Interviewer: The target is a PIN domain-containing protein from the Microgenomates group.

Target sequence: MGIFLDENFKESVRGKYCLLDNDFLGALFNDNSLFLAMKDLLNDYPFVYDNLTSFEFLRDIYVPSQIVLREKFLSKDLLFPLSDHQEIYTKTQTNALILSKIYAQNNSKLNQKGSASFTDIFLASRLMSLGSKYLLITGNKKDFPNYIFDTKGIITNEEASGALRSYSLLSFDPDKFDKCFKELGGVGN

Starting minibinder: MEIREFDRTPAGFDRIVQHLVARHPGVADDPEFLANFGSIDLDGESFEELIRAAVQRAREAQQ

Here is the predicted structure of the unmutated complex.
């Protein structure tokens, strides 16, 4: 059993903050071997999480001792909540509106049913707003499409349960976004 | 805990996919796995086609 990384993963995360989707945050909480392995790889750069993600992480936990364990996990030195400056929050909301339109247009062109939830679109727009020092780790690659984002690496974990889970390390690509945004303007509007 | 690295080459991906499918047969039909694992670029080339081929070869080897 093990953790499998592409050979460039460590270089890809160097000097970057990794924004966590809830599925990967949950994986780190439930699998201490995965957490320790990622801690060693990140070197001095913490994982970061948005308040919406911590809400998801805690939302369905009703046993008080389990709530305490999860809250303690969110407070570990390697895990940092994102700071919510008004300027960044406003930018994130604007990006979420634009991204929703881009997703809808591309789903229509590809004759595909849209599947991205509000939280996925918000997390994608958060990554866009944070800039080039931030990457995203998610197990839901299909909700962060290649026409906006680049895959910088993959994490594959063999869980103690016997399950195999794969996660993508993603960056926002401004040139891809600009292309999609121009196509929205070309549609008129 | 043990981290294993694999080469970002067609042979490296094929080798790791063969290993993973042999241990986790259901993964060959898991669209989440395929979407994540097959999404990485190498030197400007998409591995998606290579991963799908490797998964198919691994599936056939199990038959």
């Amino acid at each position: 059993m093990g953790i499998f990384l592409d050979e460039n993963f460590k270089e890809s995360v160097r000097g970057k903050y990794c924004l966590l989707d809830n599925d990967f945050l949950g994986a780190l909480f439930n699998d201490n071997s995965l957490f320790l392995a990622m801690k060693d790889l990140l070197n001095d750069y913490p994982f970061v999480y948005d308040n919406l993600t911590s809400f998801e992480f805690l939302r369905d936990i009703y046993v008080p001792s389990q709530i305490v364990l999860r809250e303690k996990f969110l407070s570990k030195d390697l895990l940092f909540p994102l700071s919510d400056h008004q300027e960044i929050y406003t930018k994130t909301q604007t990006n979420a509106l634009i991204l929703s339109k881009i997703y809808a247009q591309n789903n229509s062109k590809l004759n595909q049913k849209g599947s991205a939830s509000f939280t996925d679109i918000f997390l994608a727009s958060r990554l866009m707003s944070l800039g080039s020092k931030y990457l995203l780790i998610t197990g839901n690659k299909k909700d962060f499409p290649n026409y906006i984002f680049d895959t910088k690496g993959i994490i594959t974990n063999e869980e103690a349960s016997g399950a195999l889970r794969s996660y993508s390390l993603l960056s926002f690509d401004p040139d891809k976004f600009d292309k999609c945004f121009k196509e929205l303007g070309g549609v008129g509007n | 805990m043990e981290i294993r690295e694999f080469d970002r080459t067609p042979a490296g991906f094929d080798r790791i996919v063969q290993h993973l499918v042999a241990r986790h047969p259901g993964v060959a039909d898991d669209p989440e796995f395929l979407a994540n694992f097959g999404s990485i670029d190498l030197d400007g080339e998409s591995f998606e086609e290579l991963i799908r081929a490797a998964v198919q070869r691994a599936r056939e080897a199990q038959q």

Designer: Every structure and outcome here is a computed view of the interface, not a laboratory measurement.

Interviewer: The first candidate carries His19Asp, Phe37Leu and Asp41Glu in the binder. How does it fare?

Designer: The set is predicted to be deleterious, so the starting design remains the parent sequence. In the parent, helical residues His19 and Phe37 rest against target Phe4 and Ile154, respectively, while Asp41 has no lasting partner. Replacing both rings may weaken that packing, but the candidate's position on the target is uncertain, and no single mutation can be blamed.

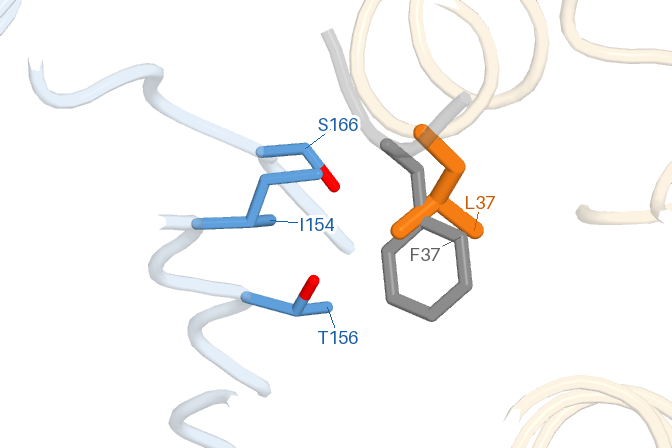
Phe37Leu near target Ile154, Thr156 and Ser166, with the old side chain gray, the new one orange and target residues blue. The close-ups each come from a single predicted structure, whose polar contacts are dashed; the discussion ignores those that don't recur across predictions.

Interviewer: What about Phe37Leu alone?

Designer: That is also a predicted loss, and it is dropped. Phe37 reaches from the binder's third helix to target Ile154, whereas the leucine version has no reliable placement. Leucine is still hydrophobic, so I infer that this site prefers the reach and flat face of an aromatic ring.

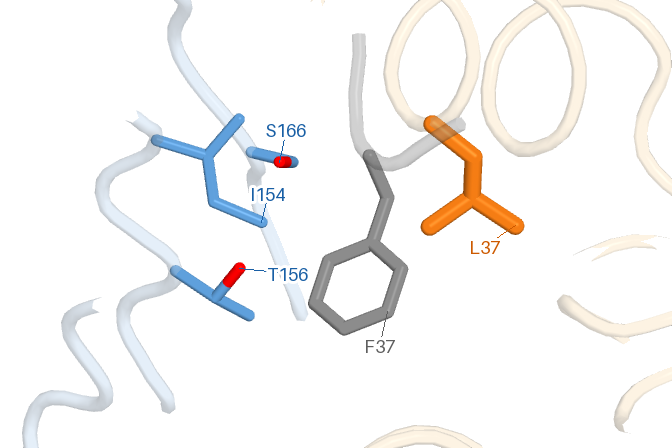
Phe37Leu overlaid on the parent's pose, near target Ile154, Thr156 and Ser166.

Interviewer: And Phe6Asn, Asp7Asn and Glu32Gln together?

Designer: They are predicted to destabilize the complex. Binder Phe6 sits on a strand, hydrogen bonding through its backbone to target Leu5 and Glu7 and packing against target Phe4, Leu5, Asp6 and Ile154. Asp7Asn removes a negative charge near target Glu7, but Glu32Gln gives up a salt bridge to target Lys142. Losing the ring and the bridge may outweigh any relief, though no dependable pose emerges to check this.

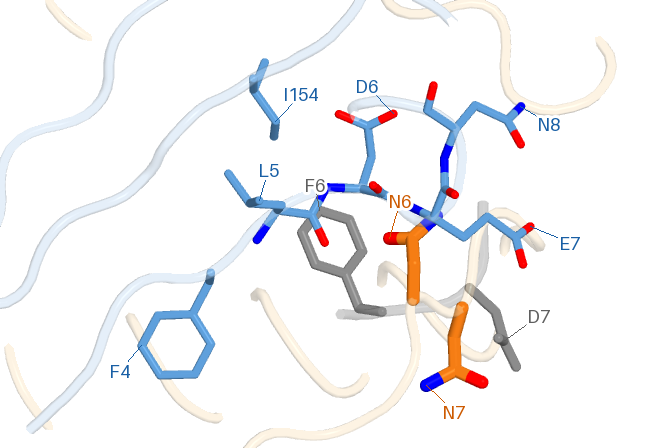
Phe6Asn and Asp7Asn overlaid on the parent's pose, near target Phe4, Leu5, Asp6, Glu7 and Ile154.

Interviewer: What comes of Glu5Val, Asn36Ile and Phe37Tyr?

Designer: A large predicted gain, and this becomes the parent sequence. On the binder's strand, Glu5 only grazes target Leu5, while Val5 packs against target Glu7; valine also suits strands and removes a negative charge. In the third helix, Ile36 gives up asparagine's hydrogen bonds to target Gly139, Lys141 and Ser168, but packs against target Gly139, Lys141, Ile154, Ser166 and Tyr167. Tyr37 keeps a ring on target Ile154 and adds a hydrogen bond to target Thr156. Each could help, and their shares cannot be separated.

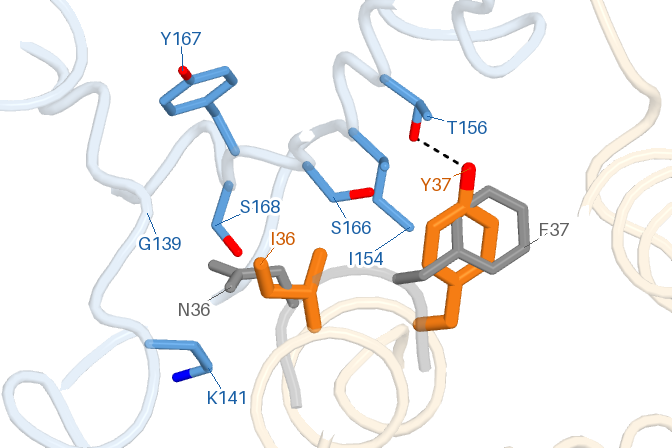
Asn36Ile and Phe37Tyr among target Gly139, Lys141, Ile154, Thr156, Ser166, Tyr167 and Ser168.

Interviewer: Next come Arg8Gln and Phe33Met.

Designer: The pair is predicted to be strongly deleterious, leaving the binding mode unresolved. Arg8, in the loop after the binder's strand, forms a salt bridge with target Asp6 and a hydrogen bond to the backbone of target Lys152. Glutamine is shorter and uncharged, so it cannot supply that bridge. Binder Phe33 only brushes target Ser166, which makes Arg8Gln the more obvious suspect, without proving it.

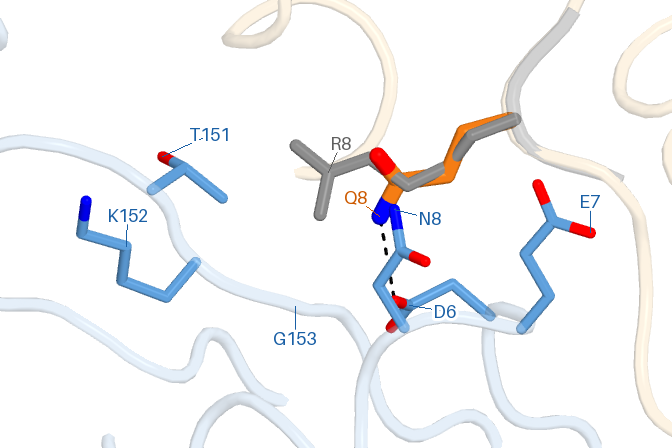
Arg8Gln near target Asp6, Glu7, Asn8 and Lys152.

Interviewer: What does Gly26Glu do?

Designer: It is predicted to be neutral, and the parent stays. Neither glycine nor glutamate holds a contact with the target from this spot in the binder's second helix. Elsewhere, binder Phe6 loses its packing against target Phe4, with no evident cost.

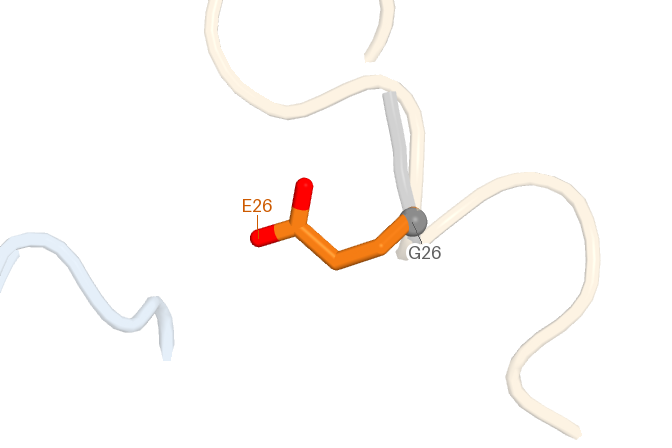
Gly26Glu, with no target residue near enough to be drawn.

Interviewer: How about Ile40Leu?

Designer: This mutation is predicted to be beneficial and is carried forward. In the loop after the binder's third helix, Ile40 touches target Thr151 and Ile154, while Leu40 keeps only Ile154. Binder Phe6 again loses target Phe4. Leucine branches farther from the backbone and might fit the loop more comfortably, but the contacts do not explain the gain.

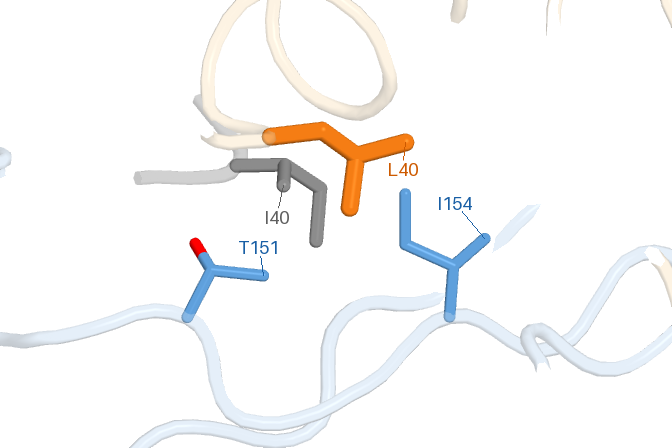
Ile40Leu beside target Thr151 and Ile154.

Interviewer: Take Ile3Tyr, Val5Ile and Asp7His.

Designer: Together they give a predicted loss. The binder's Ile3 packs against target Leu5 and Ala37; the larger tyrosine keeps Leu5 and trades Ala37 for the target's Ile3 and Leu41. Binder Ile5 meets target Glu7 as valine does, and His7 hydrogen bonds to it. However, binder Glu2 loses its backbone pairing with target Ile3, and binder Ala35 leaves target Lys141. Added bulk may disturb the end of the strand, though none of these mutations is isolated here.

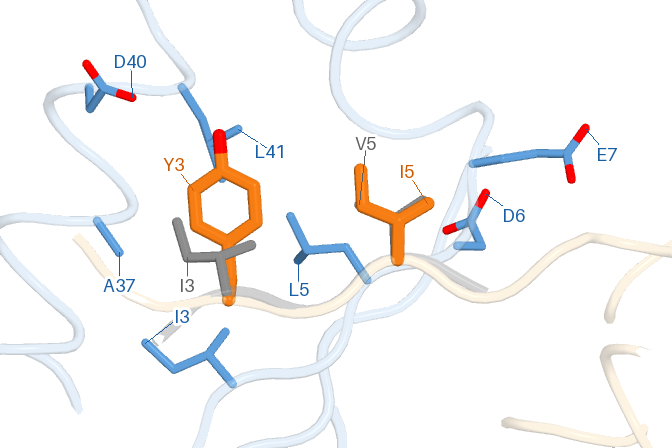
Ile3Tyr and Val5Ile near target Ile3, Leu5, Glu7, Ala37 and Leu41.

Interviewer: What happens with Glu32Met and Phe33Thr?

Designer: They are predicted to destabilize the complex severely, and no trustworthy arrangement is found. In this parent, binder Glu32 merely skims target Gly139 through Lys142, and Phe33 skims target Leu164 and Ser166. Such light contacts hardly account for the result. Perhaps the ring supports the binder's own fold, or threonine, a poor helix former, unsettles the third helix.

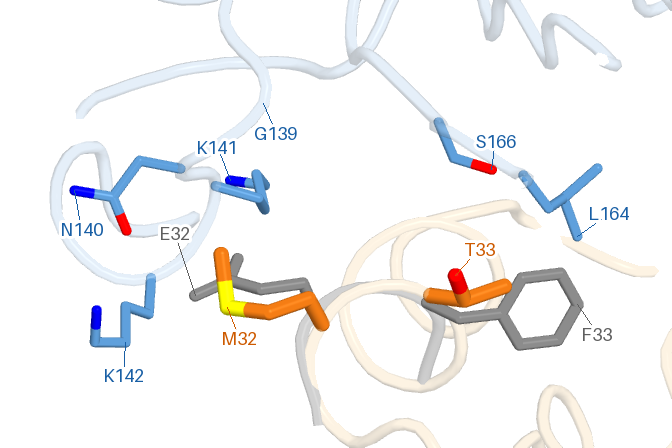
Glu32Met and Phe33Thr near target Gly139, Lys141, Lys142, Leu164 and Ser166.

Interviewer: And Asp7His by itself?

Designer: It is predicted to be deleterious, so aspartate stays. Histidine replaces a like-charge pairing with target Glu7 by a hydrogen bond and packing, and binder Leu40 picks up target Thr151. All that looks favorable, so the contacts leave the loss unexplained. It does show that this mutation could contribute to the loss seen alongside Ile3Tyr and Val5Ile.

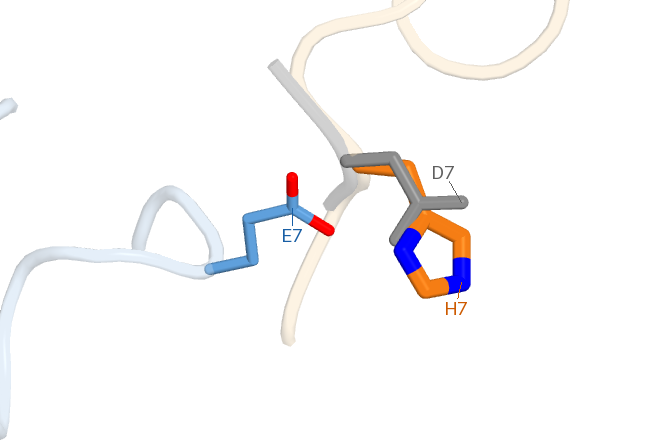
Asp7His next to target Glu7.

Interviewer: Now Arg23Asn, Phe33Lys and Ile36Leu.

Designer: The predicted loss is large, with no clear docking position. Arg23, in the binder's first helix, forms a salt bridge with target Glu158 that asparagine cannot make. Lysine brings a charge near hydrophobic target Leu164, and Ile36Leu reshapes a side chain fitted against target Gly139, Ile154, Ser166 and Tyr167. Any of these could be costly.

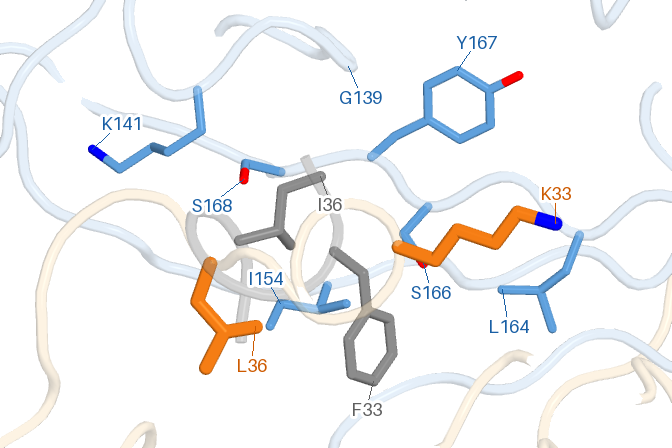
Ile36Leu and Phe33Lys overlaid on the parent's pose, near target Gly139, Ile154, Leu164, Ser166 and Tyr167.

Interviewer: What about Phe6Asn with Ile36Phe?

Designer: These are predicted to be highly deleterious. Binder Phe6 lies against target Leu5 and Asp6, and a small polar asparagine would cover less of that surface. At binder position 36, a rigid ring may be too bulky for the space by target Gly139 and Tyr167. Both ideas remain inferences, because the candidate cannot be placed with confidence.

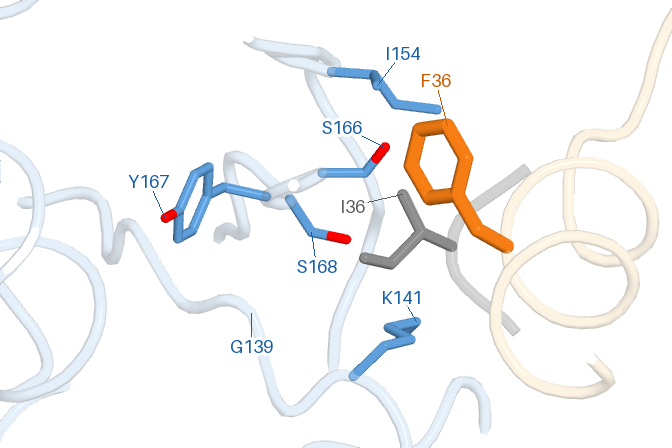
Ile36Phe overlaid on the parent's pose, near target Gly139, Ile154, Ser166 and Tyr167.

Interviewer: How do Arg4Glu, Val27Glu and Asp43Pro fare?

Designer: They bring a steep predicted loss and an uncertain pose. Binder Arg4 pairs its backbone with target Ile3 and Leu5 and lies against target Phe4. Glutamate could keep the backbone bonds, but it is shorter and reverses the charge near target Glu158. Val27Glu puts a charge where the binder lightly touches target Leu164. Binder Asp43 has no regular target partner, although proline could strain its loop.

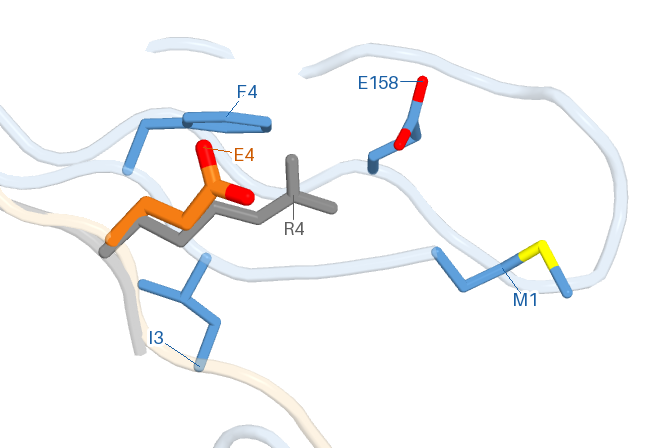
Arg4Glu near target Met1, Ile3, Phe4 and Glu158.

Interviewer: Suppose Arg4Glu comes with His19Tyr and Tyr37Pro.

Designer: That combination is predicted to destabilize the complex greatly, again without a credible pose. Binder Arg4 and His19 both pack against target Phe4, so two of its partners change at once. Proline removes the ring on target Ile154 and the hydrogen bond to target Thr156, and tends to break helices. With such a disruptive companion, little can be concluded about Arg4Glu itself.

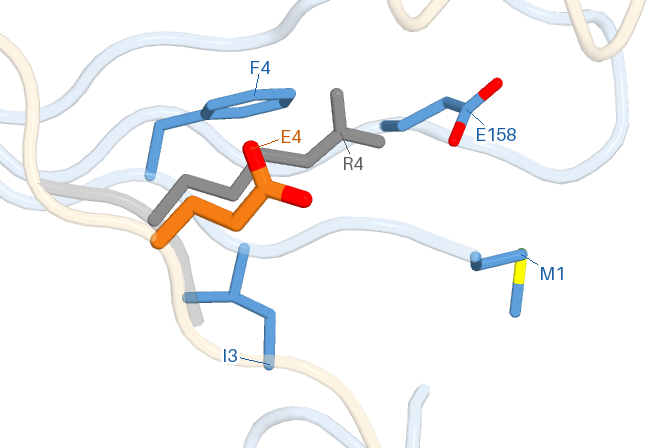
Arg4Glu with target Met1, Ile3, Phe4 and Glu158 around it.

Interviewer: What is the outcome for Asp14Glu and Glu32Asp?

Designer: They are predicted to stabilize the complex, and both enter the parent sequence. Position 14, in the binder's first helix, has no persistent target contact either way. The shorter Asp32 grazes only target Gly139, where glutamate also grazes Asn140, Lys141 and Lys142. Both charges are preserved. Glutamate generally suits helices better, which could help at 14, but the contacts offer no explanation and neither mutation can take the credit.

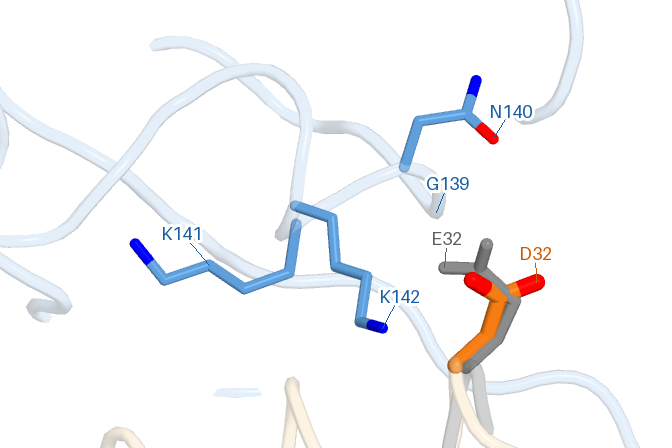
Glu32Asp near target Gly139, Asn140, Lys141 and Lys142.

Interviewer: And Arg4Glu, Val5Leu and Ile36Arg?

Designer: The prediction is a heavy loss, with the binder's placement in doubt. Two mutations alter the binder's strand, where Arg4 meets target Phe4 and Val5 meets target Glu7; leucine favors strands less than valine does. Arginine at 36 would push a long, charged side chain into isoleucine's packing site, close to positive target Lys141. Crowding and repulsion are both plausible.

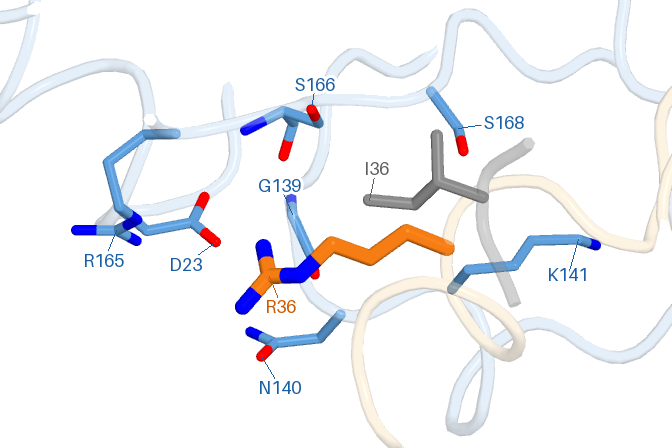
Ile36Arg overlaid on the parent's pose, near target Gly139, Lys141, Ser166 and Ser168.

Interviewer: What about Asp7Arg, Thr9Arg and Arg23Glu?

Designer: This candidate is predicted to be markedly deleterious, and the parent stands. Arginines at binder positions 7 and 9 might attract target Glu7, which lies near both, but no convincing pose shows them doing so. Arg23Glu replaces the salt bridge to target Glu158 with likely repulsion, a reasonable though unisolated cause.

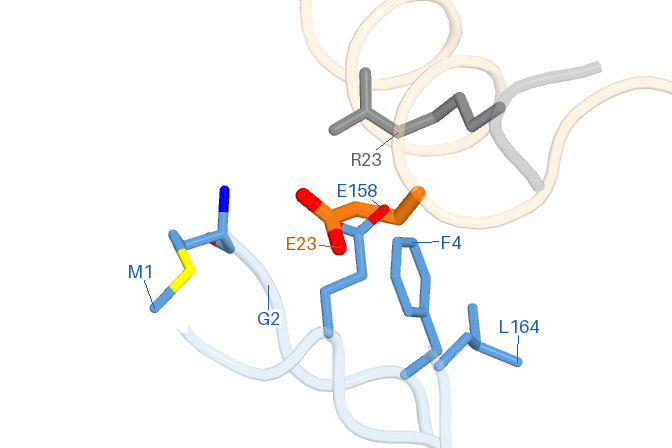
Arg23Glu overlaid on the parent's pose, near target Phe4, Glu158 and Leu164.

Interviewer: Which design is best overall?

Designer: The one carrying Glu5Val, Asp14Glu, Glu32Asp, Asn36Ile, Phe37Tyr and Ile40Leu. It is a large predicted gain over the start, with a confidently modelled interface.

Final sequence: MEIRVFDRTPAGFERIVQHLVARHPGVADDPDFLAIYGSLDLDGESFEELIRAAVQRAREAQQ

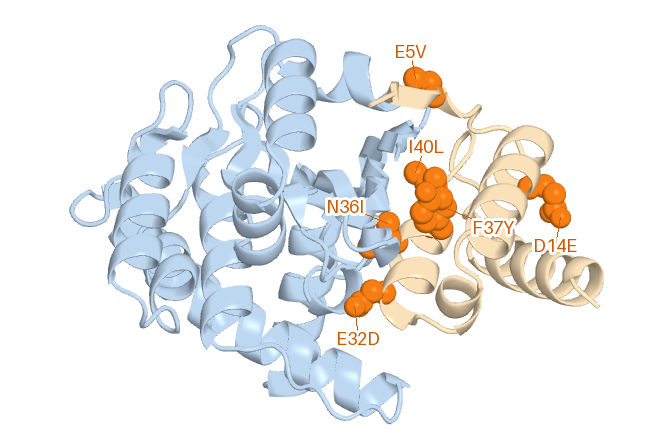
The whole final complex, with the target pale blue, the binder pale orange and side chains that differ from the start as orange spheres.

Interviewer: What does this target want from a binder?

Designer: The predictions favor a strand whose residues 2, 4 and 6 pair with the backbone of target Ile3, Leu5 and Glu7, with valine at 5 and phenylalanine at 6. Binder Arg4, Ile16, His19 and Leu20 cover target Phe4. Arginines at 8 and 23 meet target Asp6 and Glu158, and binder His24 also hydrogen bonds to that glutamate.

Around target Ile154, they favor a compact hydrophobic isoleucine at binder position 36, leucine at 40 and an aromatic ring at 37, where tyrosine also reaches target Thr156. Binder Phe33, against target Leu164, appears worth keeping.

The predictions disfavor leucine at binder position 37 and histidine at 7, each on its own. Replacing the binder's Arg4, Phe6, Arg8, Arg23, Phe33 or Ile36 also accompanies predicted losses, though always in combination with other mutations. Extra contacts alone are no guarantee of tighter predicted binding.